# Mutating a minibinder against a DUF732 protein

The target was the DUF732 domain-containing protein from Mycobacteroides abscessus.

Target sequence: MIRSITAAVVLALAFSPKAFADALDDQFVEHLRSVGIKVADSHMLVGNTAKTVCQMSQMGYGRAILVGAVQQDYPEYSDQTAGRFVSVAINNYCPS

Starting minibinder: MIMASYEIKDNKLSYELVAGDYRLKGETPVKDPDLPPEEVAEIIEKKGAKFYKRMKMKDKDPSKKNHEPKLDEKTGVLFMSQAYLEKLAQ

A model of the two together, with the target as the first chain:
Amino acid sequence: MIRSITAAVVLALAFSPKAFADALDDQFVEHLRSVGIKVADSHMLVGNTAKTVCQMSQMGYGRAILVGAVQQDYPEYSDQTAGRFVSVAINNYCPS
Amino acid sequence: MIMASYEIKDNKLSYELVAGDYRLKGETPVKDPDLPPEEVAEIIEKKGAKFYKRMKMKDKDPSKKNHEPKLDEKTGVLFMSQAYLEKLAQ
Repeated sequence: MIRSITAAVVLALAFSPKAFADALDDQFVEHLRSVGIKVADSHMLVGNTAKTVCQMSQMGYGRAILVGAVQQDYPEYSDQTAGRFVSVAINNYCPS
Repeated sequence: MIMASYEIKDNKLSYELVAGDYRLKGETPVKDPDLPPEEVAEIIEKKGAKFYKRMKMKDKDPSKKNHEPKLDEKTGVLFMSQAYLEKLAQ
């Protein structure tokens, strides 16, 4: 009979909110790098900028404003690079 | 980055801070509905620094980028960089 042990293993495999959030930020940074965007900041801070962009997008702010928001944290990004960042951020963090 | 939206009405500066997965609304009394933009920004930046501390982001090295916050009076939006807020939160 496989009962309480199986239930305990399932609970032990449940992701903590912090560990899950860290993994999403790591995946986001890999995605940014795969499209040629340099990432020199910590993954958590880059992820925070991207999540804020997603919230702003859901609130109805237009793309030009989202680009400017990214450049507030990363002024070294060109308009084109920040635009790519916006697109990747929305893809990775916004609900579909 | 922390985005703040704000409105001044009935001797109150009402604001909403948005960062990452978090939102925080607040109000502070103001005597003059025509506060200069610099004073509005200063008030909201202090609230932003407190909000930043609550998000427990302090153990990251601050970015060397020190962008001054941008306030757009027409839209009522203020952008505050993570590097700027980390400096204020110290």

All structures and binding outcomes here were computed predictions, not laboratory measurements.

## Step 1: Y22I

Y22I was expected to weaken the complex. The binder's Tyr22, on strand 3, had hydrogen-bonded to target Gln55 through its backbone, and the variant could not be placed reliably. Isoleucine has the same backbone groups, so that bond did not explain the result; the aromatic ring may have supported the local fold.

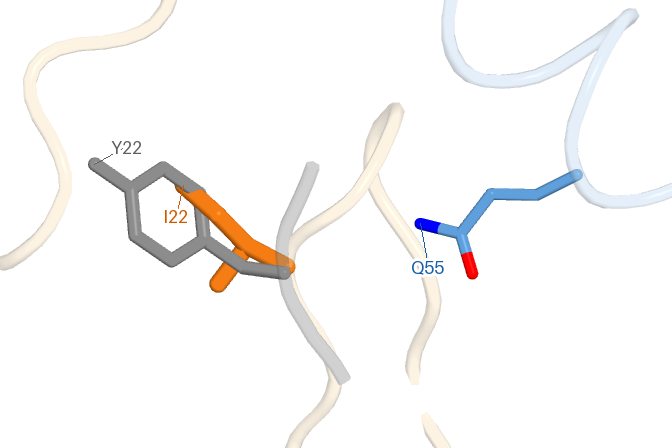
Y22I overlaid on the parent's pose near target Gln55, with the old side chain gray, the new one orange and target residues blue. Dashes in these pictures mark polar contacts in a single prediction; the text follows the consensus of the predictions, so the two can differ.

## Step 2: D21Q

D21Q was classed as affinity-reducing in the prediction. The binder's loop residue Asp21 had rested against target Lys51 and formed a salt bridge with it. The variant had no dependable pose, plausibly because neutral glutamine cannot supply that charge pairing.

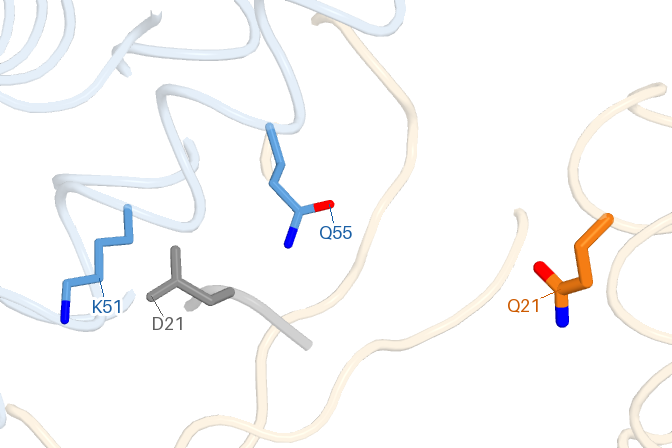
D21Q overlaid on the parent's pose near target Lys51 and Gln55.

## Step 3: M1L, G20S, D21E and K65Y

With M1L, G20S, D21E and K65Y, predicted binding was down against the parent. The binder's Met1 had lain against target Thr52, Ala69, Gln72 and Asp73, and its Gly20 backbone had hydrogen-bonded to target Asn48, Thr52 and Gln55. Binder Lys65 had only grazed target Pro75, while Glu21 preserved the charge needed for target Lys51. No trustworthy pose emerged, and no single mutation could be blamed.

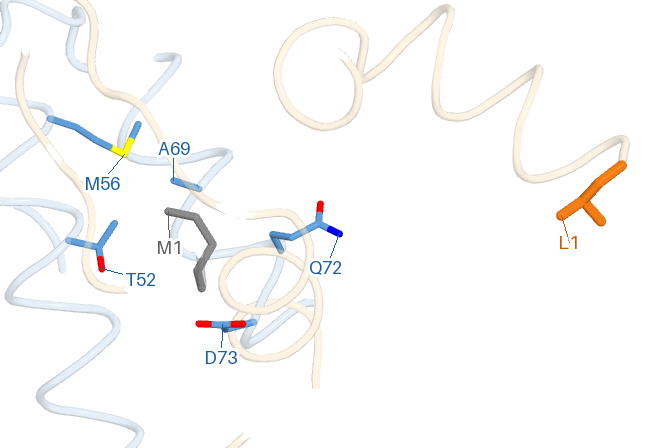
M1L overlaid on the parent's pose near target Thr52, Ala69, Gln72 and Asp73.

## Step 4: R23E, K56R, S63A and F79Y

Given R23E, K56R, S63A and F79Y, modelled binding dropped, and the pose became uncertain. The binder's Arg23 had hydrogen-bonded to target Gln55 and leaned on Met59. Its Phe79, on strand 5, had sat against target Met56, Ile65, Ala69 and Gln72, a largely nonpolar patch where an added hydroxyl might fit poorly. Binder Lys56 and Ser63 had made little or no contact, so the other two mutations were likelier, though unproven, causes.

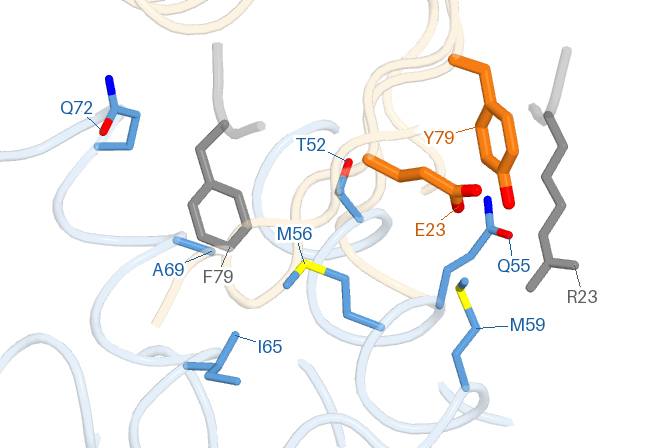
F79Y and R23E overlaid on the parent's pose near target Gln55, Met56, Met59, Ile65, Ala69 and Gln72.

## Step 5: Q82Y

Predicted binding strength for Q82Y seemed higher than for the parent. The binder's Gln82, on helix 2, had hydrogen-bonded to target Asn48, Thr49, Asp73 and the Leu45 backbone. Tyrosine gave up those bonds but still packed against Leu45, suggesting that a broad ring on this leucine was worth more than the polar network. This variant became the parent.

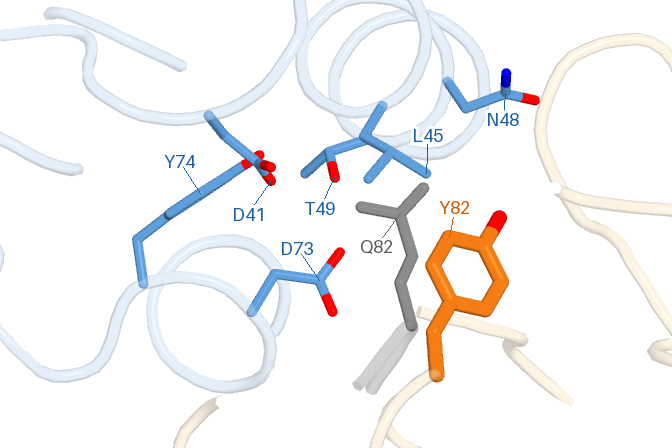
Q82Y near target Leu45, Asn48, Thr49 and Asp73.

## Step 6: A19L, D21G, D59Q and K64F

The variant with A19L, D21G, D59Q and K64F was predicted to bind far worse, and it had no credible pose. On the binder, Ala19 had skimmed target Asn48 and Thr52, Asp59 had hydrogen-bonded to target Ser42 and touched Leu45, and Lys64 had lain against target Asp41. Glycine at binder position 21 again removed the partner for target Lys51, one of several possible causes.

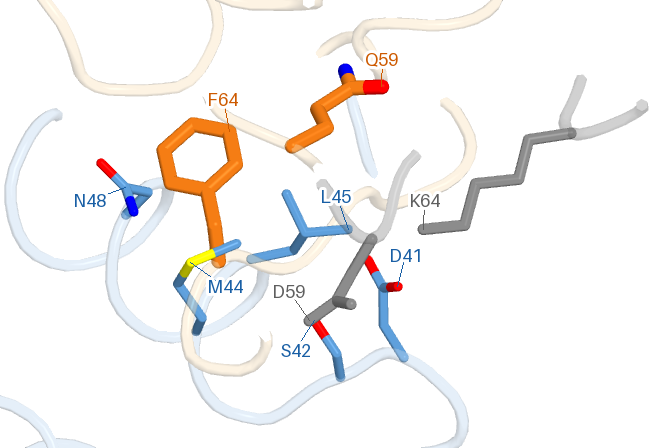
K64F and D59Q overlaid on the parent's pose near target Asp41, Ser42 and Leu45.

## Step 7: K70R

K70R was expected to strengthen the complex. The binder's Lys70, on strand 4, had made no lasting contact, whereas arginine hydrogen-bonded to the backbone of target Gly68. Its longer reach and additional hydrogen-bond donors probably made that possible. Binder Lys65 also gained a salt bridge with target Asp41, and K70R was carried forward.

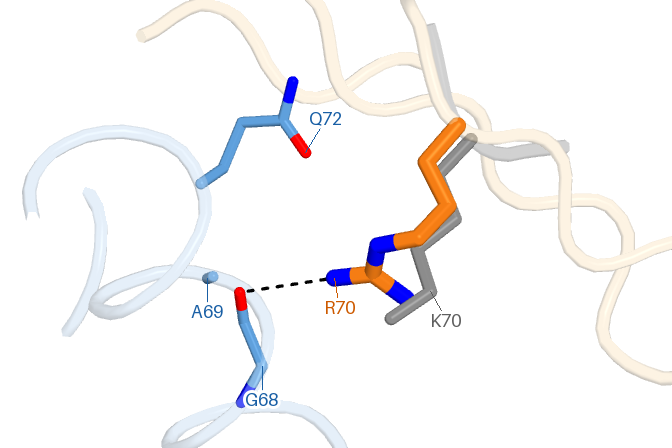
K70R near target Gly68, Ala69 and Gln72.

## Step 8: K58H

K58H was predicted to be strongly affinity-reducing. The binder's loop residue Lys58 had only brushed target Leu45, yet the variant could not be positioned with confidence. So faint a contact did not explain the loss.

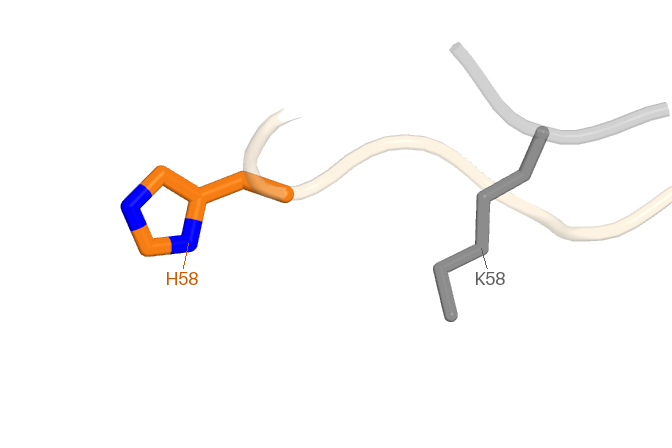
K58H overlaid on the parent's pose, with no target residue close enough to draw.

## Step 9: R70I

R70I sent predicted binding far below the parent's. Isoleucine touched target Gln72, but its hydrocarbon side chain could not replace arginine's hydrogen bond to target Gly68. Binder Met3 also came away from target Met56 and Tyr61. Alongside step 7, this suggested that position 70 needed a donor able to reach the target backbone.

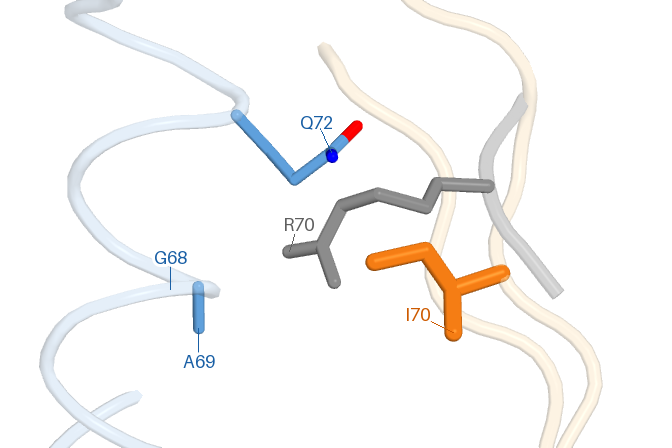
R70I near target Gly68, Ala69 and Gln72.

## Step 10: R23V

With R23V, computed binding dropped. The binder's Arg23, on strand 3, had hydrogen-bonded to target Gln55 and lain along both Gln55 and Met59. Valine scarcely reached Gln55, and binder Val18 also lost its contact with target Met59. A short, nonpolar side chain apparently covered too little of this helix.

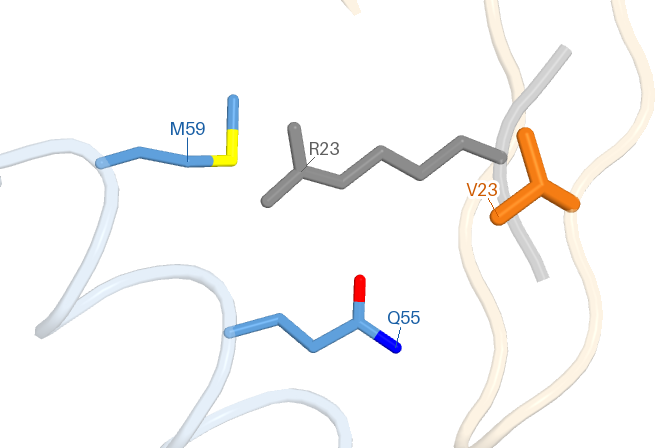
R23V near target Gln55 and Met59.

## Step 11: V30I and P62N

Predicted binding with V30I and P62N seemed stronger than the parent's. Neither binder loop position had held a regular contact. Ile30 still made none, but Asn62 settled against target Leu45, and binder Asp59 gained contacts with target Ser42 and Met44, although binder Arg23 lost its bond to target Gln55. Removing proline may have let the loop adjust, but neither mutation was tested alone. Both entered the parent.

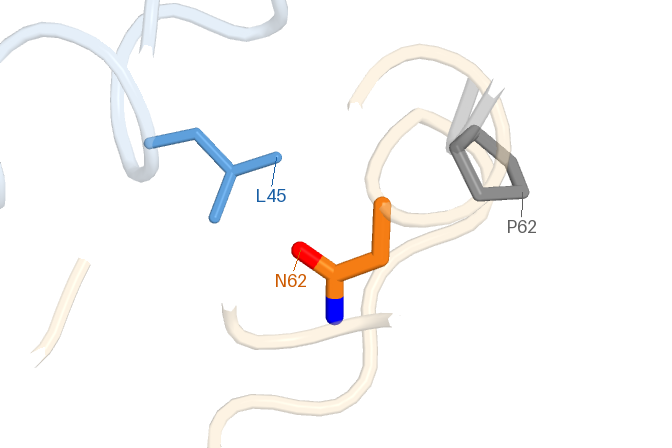
P62N near target Leu45, with the old binder overlaid on the new pose.

## Step 12: T75N

The T75N variant was predicted to bind about as well as the parent. At this binder loop position, threonine and asparagine both rested on target Ile65, so either small polar residue seemed adequate. The parent kept threonine.

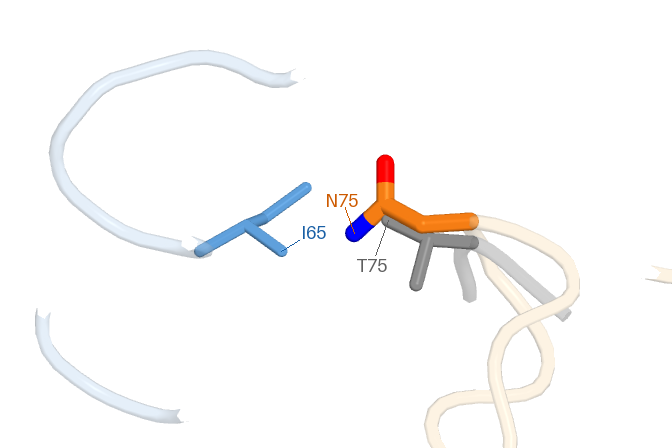
T75N beside target Ile65.

## Step 13: S5T, D72E, V77L and Y82N

Together, S5T, D72E, V77L and Y82N were expected to weaken the complex greatly. Binder positions 5 and 77 kept similar contacts with target Tyr61, while position 72 lost a marginal one with target Ile65. The binder's Asn82 touched target Leu45 and hydrogen-bonded to Asp73, but lost the bond to Asn48 that Tyr82 had by then acquired. Losing the ring was a plausible cause, consistent with step 5, but was not isolated.

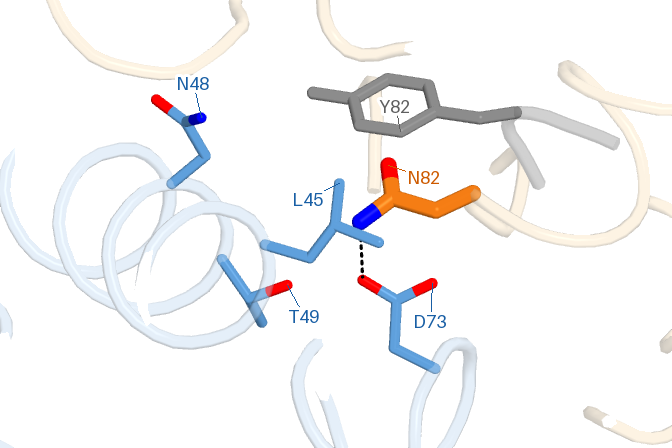
Y82N near target Leu45, Asn48, Thr49 and Asp73.

## Step 14: V18S

The prediction classed V18S as sharply affinity-reducing. The binder's Val18, on strand 2, had nestled against target Gln55 and Met59, and the variant lacked a reliable pose. Smaller, polar serine probably offered too little hydrophobic surface, and it may also have destabilized the strand.

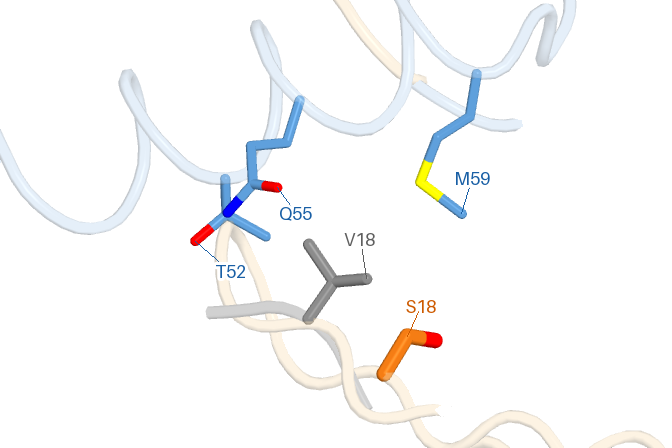
V18S overlaid on the parent's pose near target Thr52, Gln55 and Met59.

## Step 15: E45M

E45M left predicted binding down relative to the parent. Neither glutamate nor methionine at this position on the binder's helix 1 made a persistent target contact. Binder Val18 and Asp59 lost contacts elsewhere, but how the mutation caused this was unclear.

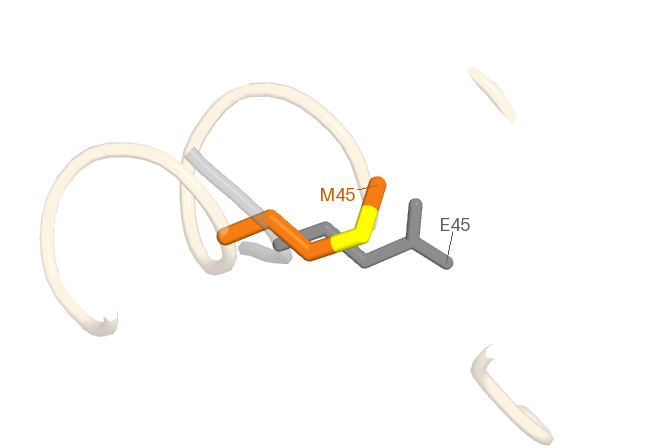
E45M, with no target residue close enough to draw.

## Step 16: G48A, K64S, T75N and S81G

Given G48A, K64S, T75N and S81G, modelled binding rose. On the binder, Ala48 and Ser64 made no stable target contact, Asn75 loosened to a light touch on target Tyr61 and Ile65, and Gly81 grazed target Gln72 as serine had. Binder Arg23 regained its bond to target Gln55, while binder Gly20 and Tyr22 lost theirs.

These contacts did not clearly explain the gain. Alanine may have steadied the binder's helix 1, and T75N alone had been neutral, but no mutation could be credited individually. All four were carried forward.

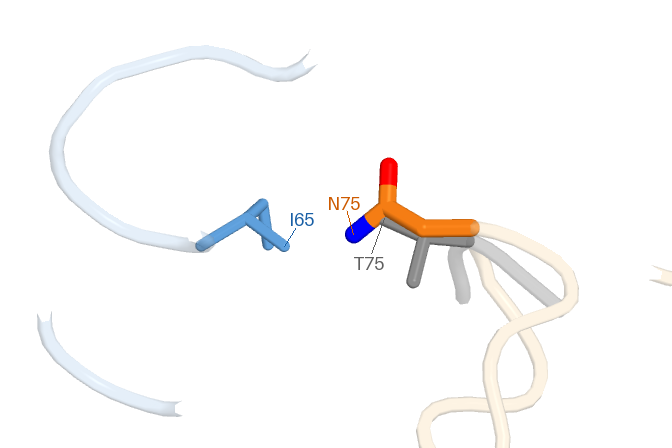
T75N near target Ile65.

## Step 17: G20Y

Predicted binding strength for G20Y seemed lower than for the parent. Tyrosine kept the binder loop's backbone bond to target Thr52, added one to Gln55, and packed against Asn48 and Lys51. However, binder Asp21 lost its salt bridge with target Lys51. The ring may have crowded out that pairing, at a cost the new contacts did not repay.

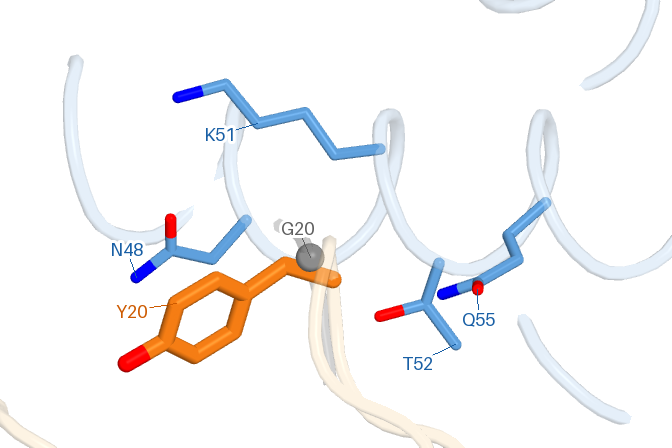
G20Y near target Asn48, Lys51, Thr52 and Gln55.

## The overall best design

The best design came from step 16 and carried V30I, G48A, P62N, K64S, K70R, T75N, S81G and Y82 in place of Gln82 (Q82Y). It was predicted to bind far better than the starting design, with a confidently modelled interface.

Final sequence: MIMASYEIKDNKLSYELVAGDYRLKGETPIKDPDLPPEEVAEIIEKKAAKFYKRMKMKDKDNSSKNHEPRLDEKNGVLFMGYAYLEKLAQ

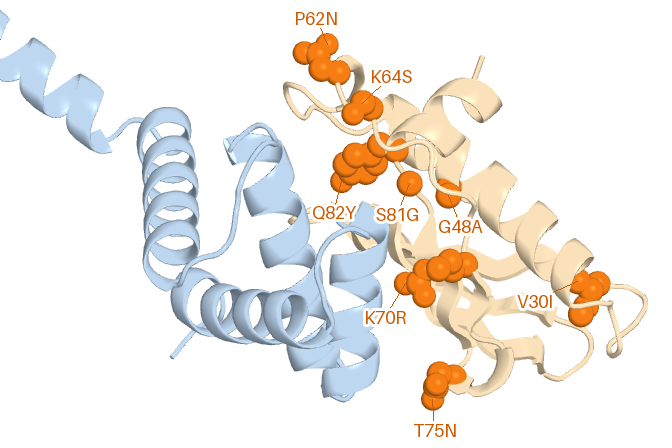
The final complex, with the target pale blue, the binder pale orange and side chains that differ from the start as orange spheres.

## What this target wants from a binder

The predictions favored hydrophobic cover along the target's helices. Binder Val18 lay against target Gln55, and an aromatic residue at binder position 82 suited target Leu45, with tyrosine also bonding to Asn48. Binder Met1, Met3, Val77 and Phe79 covered the surface around target Thr52, Met56, Met59, Tyr61, Ala69 and Gln72, although none was mutated alone.

They also favored well-placed polar groups: binder Asp21 paired with target Lys51, Arg70 reaching the target's Gly68 backbone, and a long side chain such as Arg23 beside target Gln55. Binder Lys65 added a salt bridge to target Asp41, while position 75 accepted threonine or asparagine.

The predictions argued against bulk at binder position 20, loss of charge at 21, a small polar residue at 18, and branched hydrocarbon side chains at 23 or 70. They also favored keeping binder Tyr22, Glu45 and Lys58, whose side chains seemed to matter despite little direct contact with the target.